# Reading an Interface One Edit at a Time: A Minibinder for an Acyl Carrier Protein

The target is an acyl carrier protein from Micromonospora, a member of the family of small proteins that carry growing acyl chains during biosynthesis. The binder is a 94-residue minibinder. Every structure and every outcome in these notes is computational: what they call better or worse binding is a computed prediction, not a measurement.

Target sequence: MSVTVQDIVDLINAKLGSHADHNLDANSSLRDIGLSSLQTADIVFTIEDRLGIEFDAGRAADIATIGDLVELANSTALTETQS

Starting design: NEEKLEELKKILEELANSREGLYLKAFIEERAEVEREMEKAKEDEDEEEEEREAELQKKIEELEDFGEKIIERLRRKGEEGKATILYNFIFPDQ

Structure prediction before any mutation:
């Protein structure tokens, strides 16, 4: 049901491959990690698929850190179950 | 061609407030960039091209993989007509 910081870190490092960063945490900036726009979209897509939800497009564009993704995913999941 | 562009515009309008629309926009932008780079690589036609072409081929594979994910989601939502149109846009050599 819920997404953890570690879940997001695992997805990011899978995309980075040999450039994986083992010091990622909730405060890590997605921009500073070096993900492309396509890689970021793919991570978001994967989370949506895992949870069976759809993030708001405007909120997804505003994500800056790993913690922001975690909060968006979990808050979106709660909203989807209410409706 | 113009017919495919018109079909794409209709799909984008129908998906404008959805996650699939955002993903499709990212796909279109990246594919346009890769196609431009590929054309330049072919114009040079020398051996230094091969590294650049290999990089572009990797990008094409990532694009195709992402496009398949978008199509699969549309099919799960029961939007088979949109999925078919998008598939033909992503994989035009069918």
């Amino acid at each position: 049901m819920s997404v953890t910081v570690q879940d997001i870190v695992d997805l990011i490092n899978a995309k980075l491959g040999s450039h994986a960063d083992h010091n990622l945490d909730a405060n890590s900036s997605l921009r500073d990690i070096g993900l492309s726009s396509l890689q970021t979209a793919d991570i978001v897509f994967t989370i949506e698929d895992r949870l069976g939800i759809e993030f708001d497009a405007g909120r997804a564009a505003d994500i800056a850190t790993i913690g922001d993704l975690v909060e968006l995913a979990n808050s979106t999941a709660l909203t989807e179950t209410q409706s | 061609n113009e017919e495919k562009l018109e079909e794409l515009k209709k799909i984008l309008e129908e998906l404008a407030n959805s996650r699939e629309g955002l993903y499709l926009k990212a796909f279109i932008e990246e594919r346009a960039e890769v196609e431009r780079e590929m054309e330049k690589a072919k114009e040079d036609e020398d051996e230094e091209e091969e590294e650049r072409e290999a990089e572009l081929q990797k990008k094409i594979e990532e694009l195709e993989d992402f496009g398949e994910k978008i199509i699969e989601r549309l099919r799960r939502k029961g939007e088979e007509g949109k999925a078919t149109i998008l598939y033909n846009f992503i994989f035009p050599d069918q």

The starting design laid its helices 2 and 3 against a mostly helical face of the target, running from S36 to A61. The middle of that face offered nonpolar and aromatic surface, notably L38, A41 and F45. Around it sat acidic residues: D42, E48, D49 and E54.

From helix 2, the binder's Y23 rested on A41 and F45 and hydrogen-bonded to E48, R19 paired with E48, and E30 lay against L38. From helix 3, F66 reached L38, A41, D42 and F45, with L63 beside it on L38. K69, R73, R76 and K77 formed salt bridges with the target's acids. Each candidate below was built on the best design so far, which at the outset was this one.

## 1. E20V/E62M

For E20V/E62M, the model expected binding to hold, and the starting design stayed the best design so far. On helix 2, E20 had sat near the target's E54, an unfavorable pairing of like charges; V20 made no steady contact. On helix 3, E62 had only grazed L38, and M62 did no more. R19 also lost its hydrogen bond to the backbone of F55. Perhaps little changed because neither original side chain had held the target firmly.

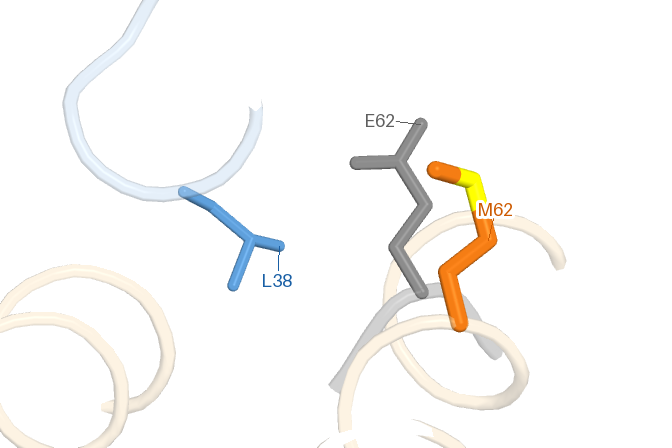
Close-up of E62M near the target's L38, with the old side chain in gray, the new one in orange and the target in blue. Here and below, any dashes link polar atoms that lie close in one sampled model; some don't hold up in repeat predictions, and the text doesn't count them.

## 2. E20D/K69P/R73E

With E20D/K69P/R73E present, the binder's hold on the target was predicted to loosen, so the edits were not kept. The model could not place this candidate reliably, so its new contacts cannot be read. In the best design so far, K69 had paired with D42 and rested on F45, while R73 had bridged E48 and D49. A likely reason for the fall is charge: R73E put an acid where the target is already acidic. Proline is also a poor fit within a helix, and the three edits cannot be separated.

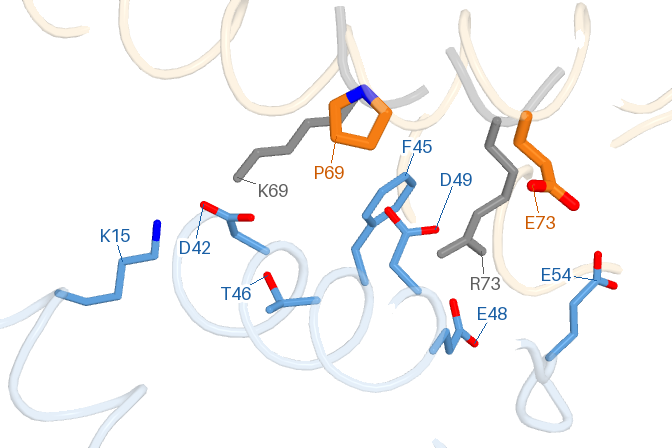
Close-up of K69P and R73E, laid onto the earlier design's pose, near the target's D42, F45, E48 and D49.

## 3. K69H

Computationally, the candidate carrying K69H bound unfavorably compared with the best design so far, which stayed in place. This edit stood alone, so the result belongs to position 69. K69, on helix 3, had made a salt bridge with D42 and lain along F45, despite having the target's K15 nearby. No dependable pose emerged for H69. One plausible reason is that histidine is shorter than lysine and often uncharged, making it a weaker partner for an acid.

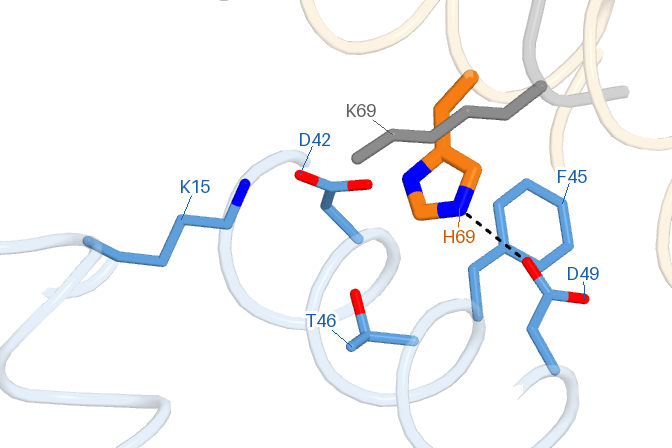
Close-up of K69H near the target's D42, F45, T46 and D49.

## 4. L22F/A26V

For L22F/A26V, the model expected binding to rise, and both edits were carried forward. Both positions are on helix 2, and neither had made steady contact before. F22 still made none, but V26 now rested on L38 and A41, and K69 gained contact with D42. The larger nonpolar side chain at 26 probably suited this nonpolar patch better than alanine. Since the edits came together, F22's share remains unknown.

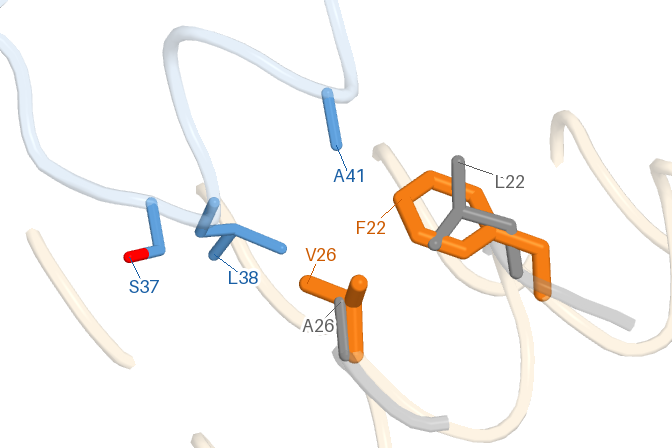
Close-up of L22F and A26V near the target's S37, L38 and A41.

## 5. E30I/K58E/K59W

With E30I/K58E/K59W present, the binder's hold was predicted to loosen, and the best design so far was unchanged. I30, on helix 2, touched S37 as well as L38, and W59, on helix 3, found S36. Against that, E58 made no steady contact, where K58 had brushed K15 and Q39. Elsewhere, R19 exchanged its salt bridge with E48 for one with E54, and V26 lost L38. The contacts, some gained and some lost, do not clearly explain the fall.

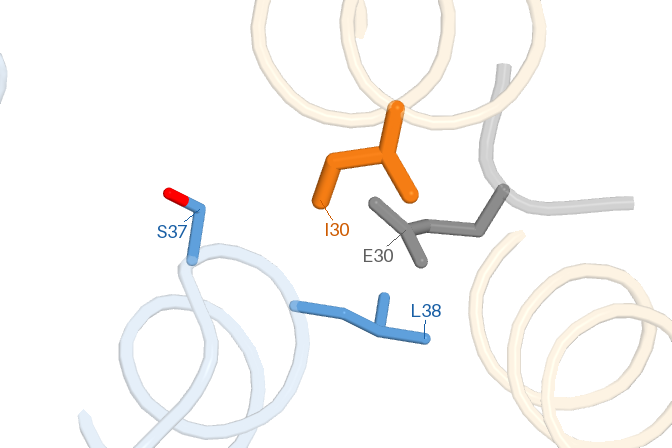
Close-up of E30I near the target's S37 and L38.

## 6. Y23L/R73E

Computationally, the candidate carrying Y23L/R73E bound unfavorably compared with the best design so far, and neither edit was kept. Y23, on helix 2, had touched A41, F45 and E48, with hydrogen bonds to E48 and the backbone of F45. L23 kept only F45. On helix 3, R73 had bridged E48 and D49; E73 still touched F45 but now sat near E54, acid facing acid. Lost hydrogen bonding and reversed charge are both reasonable explanations, and this pair cannot rank them.

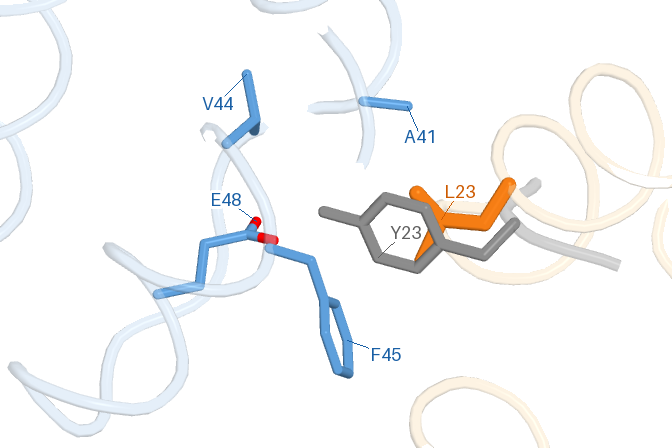
Close-up of Y23L near the target's A41, V44, F45 and E48.

## 7. E30D/F66W

For E30D/F66W, the model expected binding to fall, and by a wide margin; the best design so far stood. F66, on helix 3, had touched L38, A41, D42 and F45, while E30, on helix 2, had rested on L38. The candidate had no reliable pose, so neither replacement's contacts can be described. Tryptophan is larger than phenylalanine and may not have fitted the same space, though E30D came with it and could have contributed.

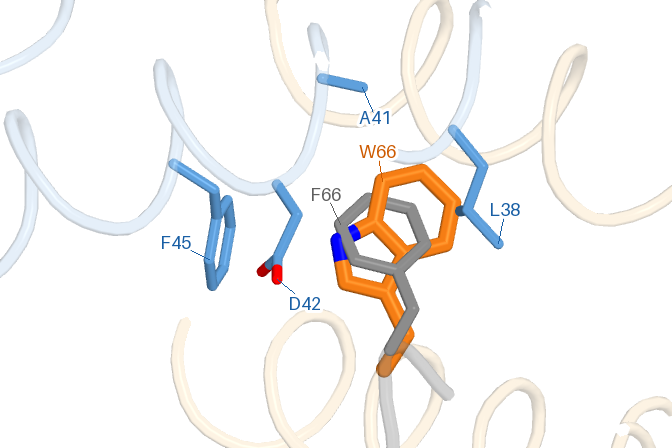
Close-up of F66W near the target's L38, A41, D42 and F45.

## 8. R19M

With R19M present, the binder's hold was predicted to tighten, and M19 was carried forward. R19, on helix 2, had touched E48, E54 and F55 and made a salt bridge with E48. M19 gave up that bridge but kept all three neighbors and added A57 and A60. Here a flexible nonpolar side chain probably matched the alanines and F55 better than a charged one. F22 also gained A61, Y23 gained V44 and V26 gained S37. With a single edit, the improvement can be assigned to position 19.

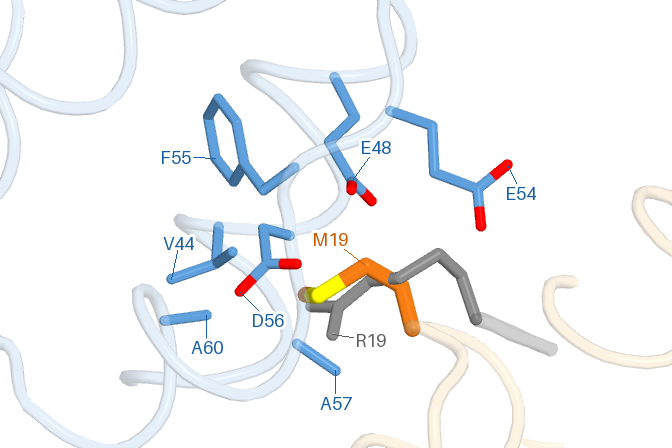
Close-up of R19M near the target's E48, F55, A57 and A60.

## 9. V26Q

Computationally, the candidate carrying V26Q bound comparably to the best design so far, so V26 stayed. V26, on helix 2, had rested on S37 and A41; Q26 kept A41 alone. R73 also lost its salt bridge with D49. The losses did not translate into a clear predicted penalty, perhaps because glutamine is still long enough to cover A41.

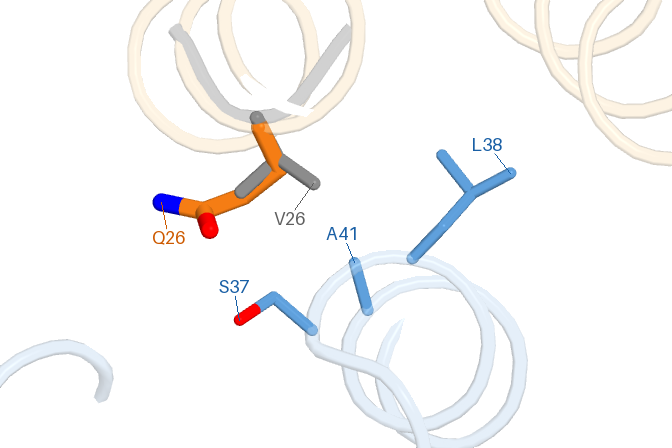
Close-up of V26Q near the target's S37, L38 and A41.

## 10. F66S/R73Q

For F66S/R73Q, the model expected binding to fall heavily, and the edits were dropped. Both positions are on helix 3. F66 had covered L38, A41, D42 and F45, while R73 had touched F45 and E48, hydrogen-bonded to the backbone of F45 and bridged E48 and D49. The candidate's pose was not trustworthy. Serine is small and polar, so it probably could not replace the phenylalanine's nonpolar surface; glutamine, being neutral, cannot form salt bridges. The two effects remain entangled.

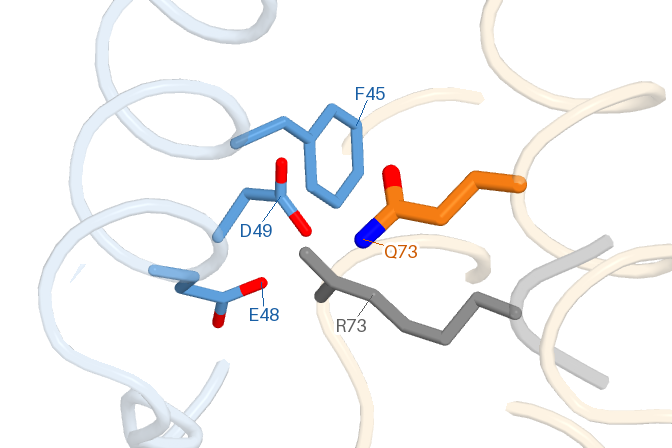
Close-up of R73Q near the target's F45, E48 and D49.

## 11. S18T/K69R

With S18T/K69R present, the binder's hold was predicted to stay level, and the best design so far was retained. On helix 3, R69 kept K69's salt bridge with D42 and contact with F45, then added a salt bridge with D49 and a hydrogen bond to T46. In a loop, T18 grazed A57 much as S18 had, but lost a slight touch on E54. The richer contacts of R69 were not matched by a predicted gain, and they do not say why.

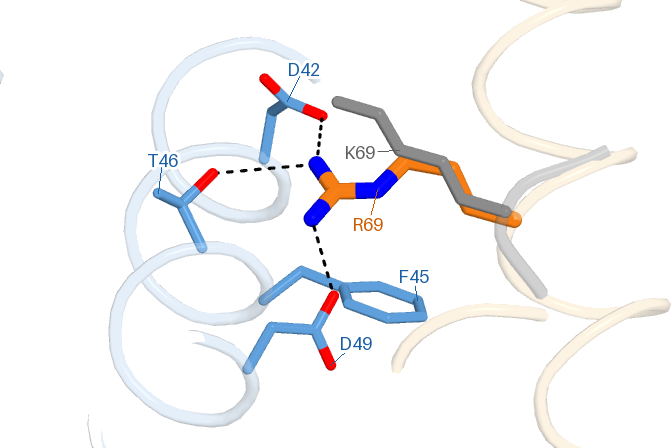
Close-up of K69R near the target's D42, F45, T46 and D49.

## 12. L63V/F66I/R73M

Computationally, the candidate carrying L63V/F66I/R73M bound comparably to the best design so far, and none of these helix 3 edits was kept. V63 still met L38. I66 held only A41, where F66 had also reached L38, D42 and F45. M73 kept F45 but lost the salt bridges with E48 and D49. So many lost contacts might have suggested a fall, and the remaining ones do not explain its absence. Perhaps the retained nonpolar character helped.

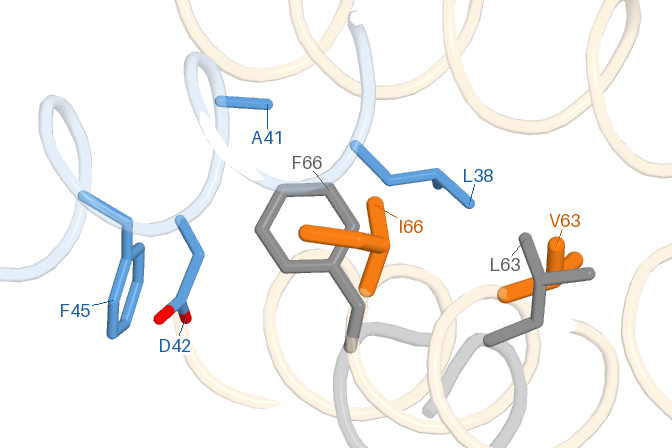
Close-up of L63V and F66I near the target's L38, A41, D42 and F45.

## 13. Y23N/E30L

For Y23N/E30L, the model expected binding to fall, and the best design so far stayed. Y23 had touched A41, V44, F45 and E48, with hydrogen bonds to E48 and the backbone of F45. N23 made only slight contact with A41 and F45. Nearby on helix 2, L30 kept E30's contact with S37 and added L38. The likeliest reason is the loss of the tyrosine's aromatic surface, although E30L was not tested separately.

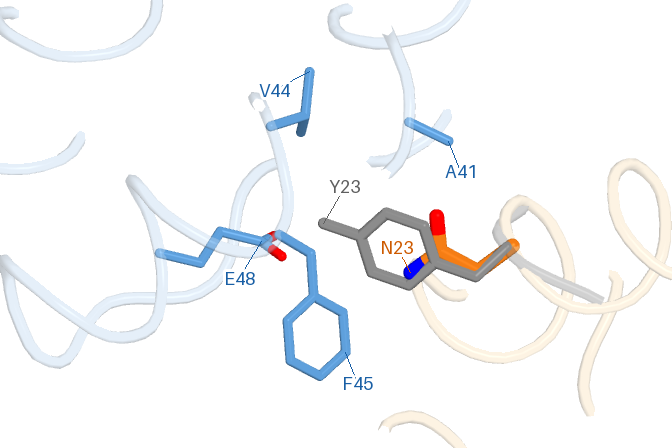
Close-up of Y23N near the target's A41, V44, F45 and E48.

## 14. V26T/I70V

With V26T/I70V present, the binder's hold was predicted to stay level, so V26 and I70 remained. T26, on helix 2, kept S37 and A41 and added L38. On helix 3, I70 had only grazed F45, and V70 made no steady contact. R73 lost its salt bridge with D49. Threonine is close to valine in size, which may be why position 26 accepted it.

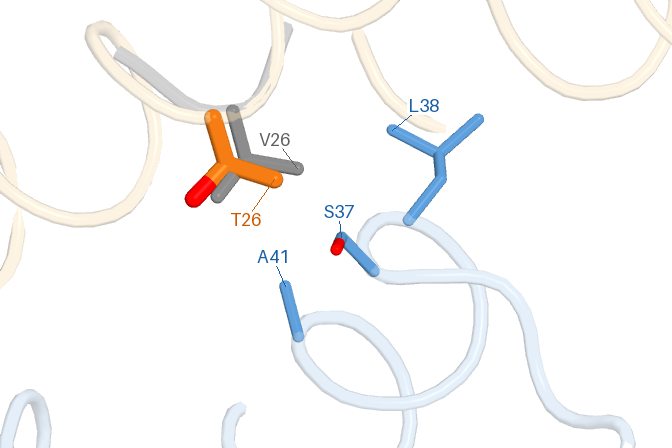
Close-up of V26T near the target's S37, L38 and A41.

## 15. R31H/K69R/I70L

Computationally, the candidate carrying R31H/K69R/I70L bound favorably compared with the best design so far, and all three edits were carried forward. On helix 3, R69 kept the salt bridge with D42, added one with D49, and gained hydrogen bonds to T46 and the backbone of D42. L70 grazed F45 as I70 had, and position 31, on helix 2, made no steady contact before or after. Arginine can hydrogen-bond in several directions, which may suit this polar, acidic edge. Still, the three edits share the credit.

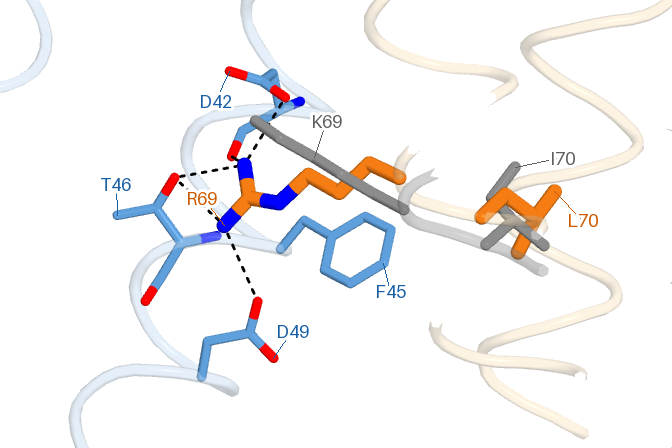
Close-up of K69R and I70L near the target's D42, F45, T46 and D49.

## 16. E53R/I60T

For E53R/I60T, the model expected binding to hold, and neither edit was adopted. Both positions are on helix 3, and neither made steady contact before or after the change. That is consistent with the level result: the edits left the modelled interface alone.

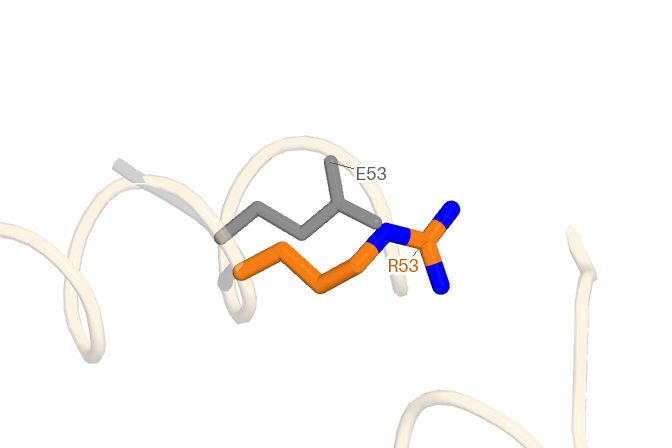
Close-up of E53R, with no target residue close enough to be drawn.

## 17. S18T

With S18T present, the binder's hold was predicted to stay level, and S18 was kept. This loop residue had only grazed A57, and T18 did the same. Adding one methyl group at the rim seems to have offered the target little that was new.

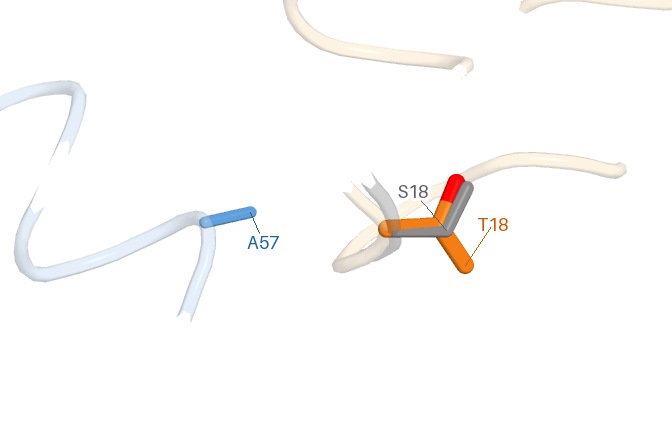
Close-up of S18T near the target's A57.

## 18. N1S/E30R

Computationally, the candidate carrying N1S/E30R bound favorably compared with the best design so far, and both edits were carried forward. E30, on helix 2, had rested on L38, and so did R30. S1, in a loop, made no steady contact, just like N1. E62 gained contact with Q39. Replacing a negative charge with a positive one may suit this acidic target, but R30 formed no salt bridge, so the contacts explain the gain only weakly.

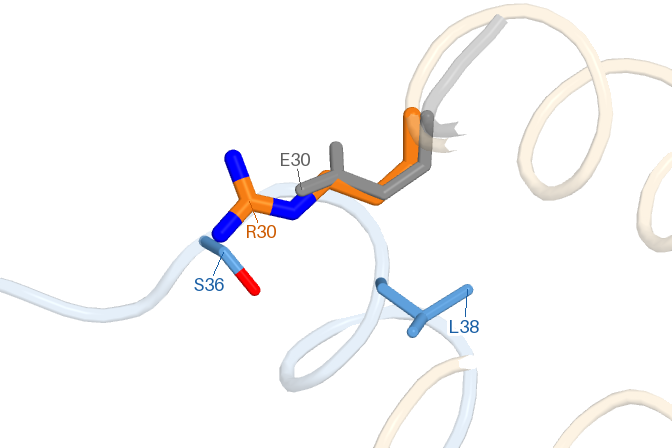
Close-up of E30R near the target's S36 and L38.

## 19. Y23R/R30Y

For Y23R/R30Y, the model expected binding to fall, and the edits were not kept. R23 replaced the tyrosine's hydrogen bonds with a salt bridge to E48 and held on to F45, but lost A41 and V44. Y30 touched S36 and L38. Elsewhere, F22 lost A60 and E62 lost Q39. The new charge probably did not make up for the missing aromatic surface at 23, though R30Y may also have played a part.

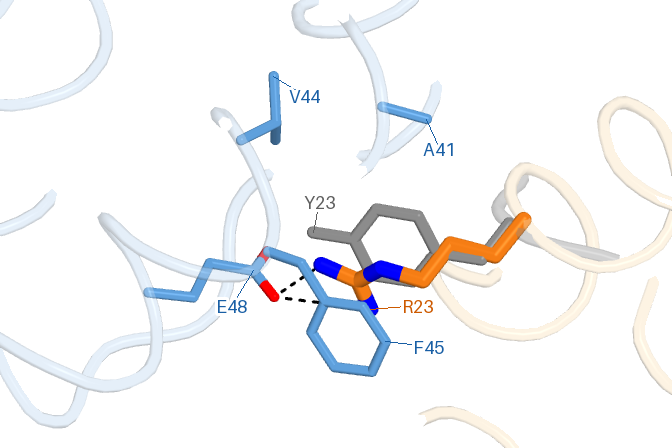
Close-up of Y23R near the target's A41, V44, F45 and E48.

## The final design

The overall best was the candidate from trial 18, which combined N1S, R19M, L22F, A26V, E30R, R31H, K69R and I70L. It was predicted to bind far better than the starting design, with a confidently modelled interface.

Final design: SEEKLEELKKILEELANSMEGFYLKVFIERHAEVEREMEKAKEDEDEEEEEREAELQKKIEELEDFGERLIERLRRKGEEGKATILYNFIFPDQ

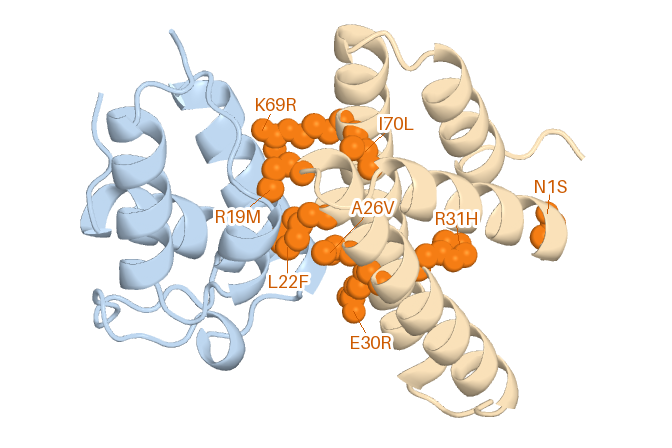
The whole final complex, with the target in pale blue, the binder in pale orange and the side chains that differ from the start as orange spheres.

## What this target wants from a binder

The predictions favor a nonpolar and aromatic center ringed by positive charge. At the center, Y23 covers A41, V44 and F45 while hydrogen-bonding to E48. Leucine, asparagine and arginine there all came with predicted losses, each alongside another edit, so tyrosine is the safest choice. F66 covers L38, A41 and F45. Tryptophan and serine appeared in candidates with large predicted falls, whereas isoleucine appeared in one that held level, so a medium-sized nonpolar side chain looks suitable.

Position 19 favors methionine over arginine, the clearest single-edit gain, set against F55, A57 and A60. Position 26 accepts valine, glutamine or threonine about equally.

Around the rim, position 69 wants a long, positively charged side chain facing D42 and D49. Histidine alone was predicted to weaken binding; arginine was level in one candidate and part of a gain in another. At 73, arginine meets E48 and E54. Glutamate there accompanied two predicted falls and is best avoided, while methionine was tolerated in one combination. Arginine at 30 is favored more tentatively, since it arrived with N1S.

Above all, the predictions advise against placing acids opposite this acidic surface or giving up aromatic cover at its center. Edits that never touch the target deserve little expectation of their own.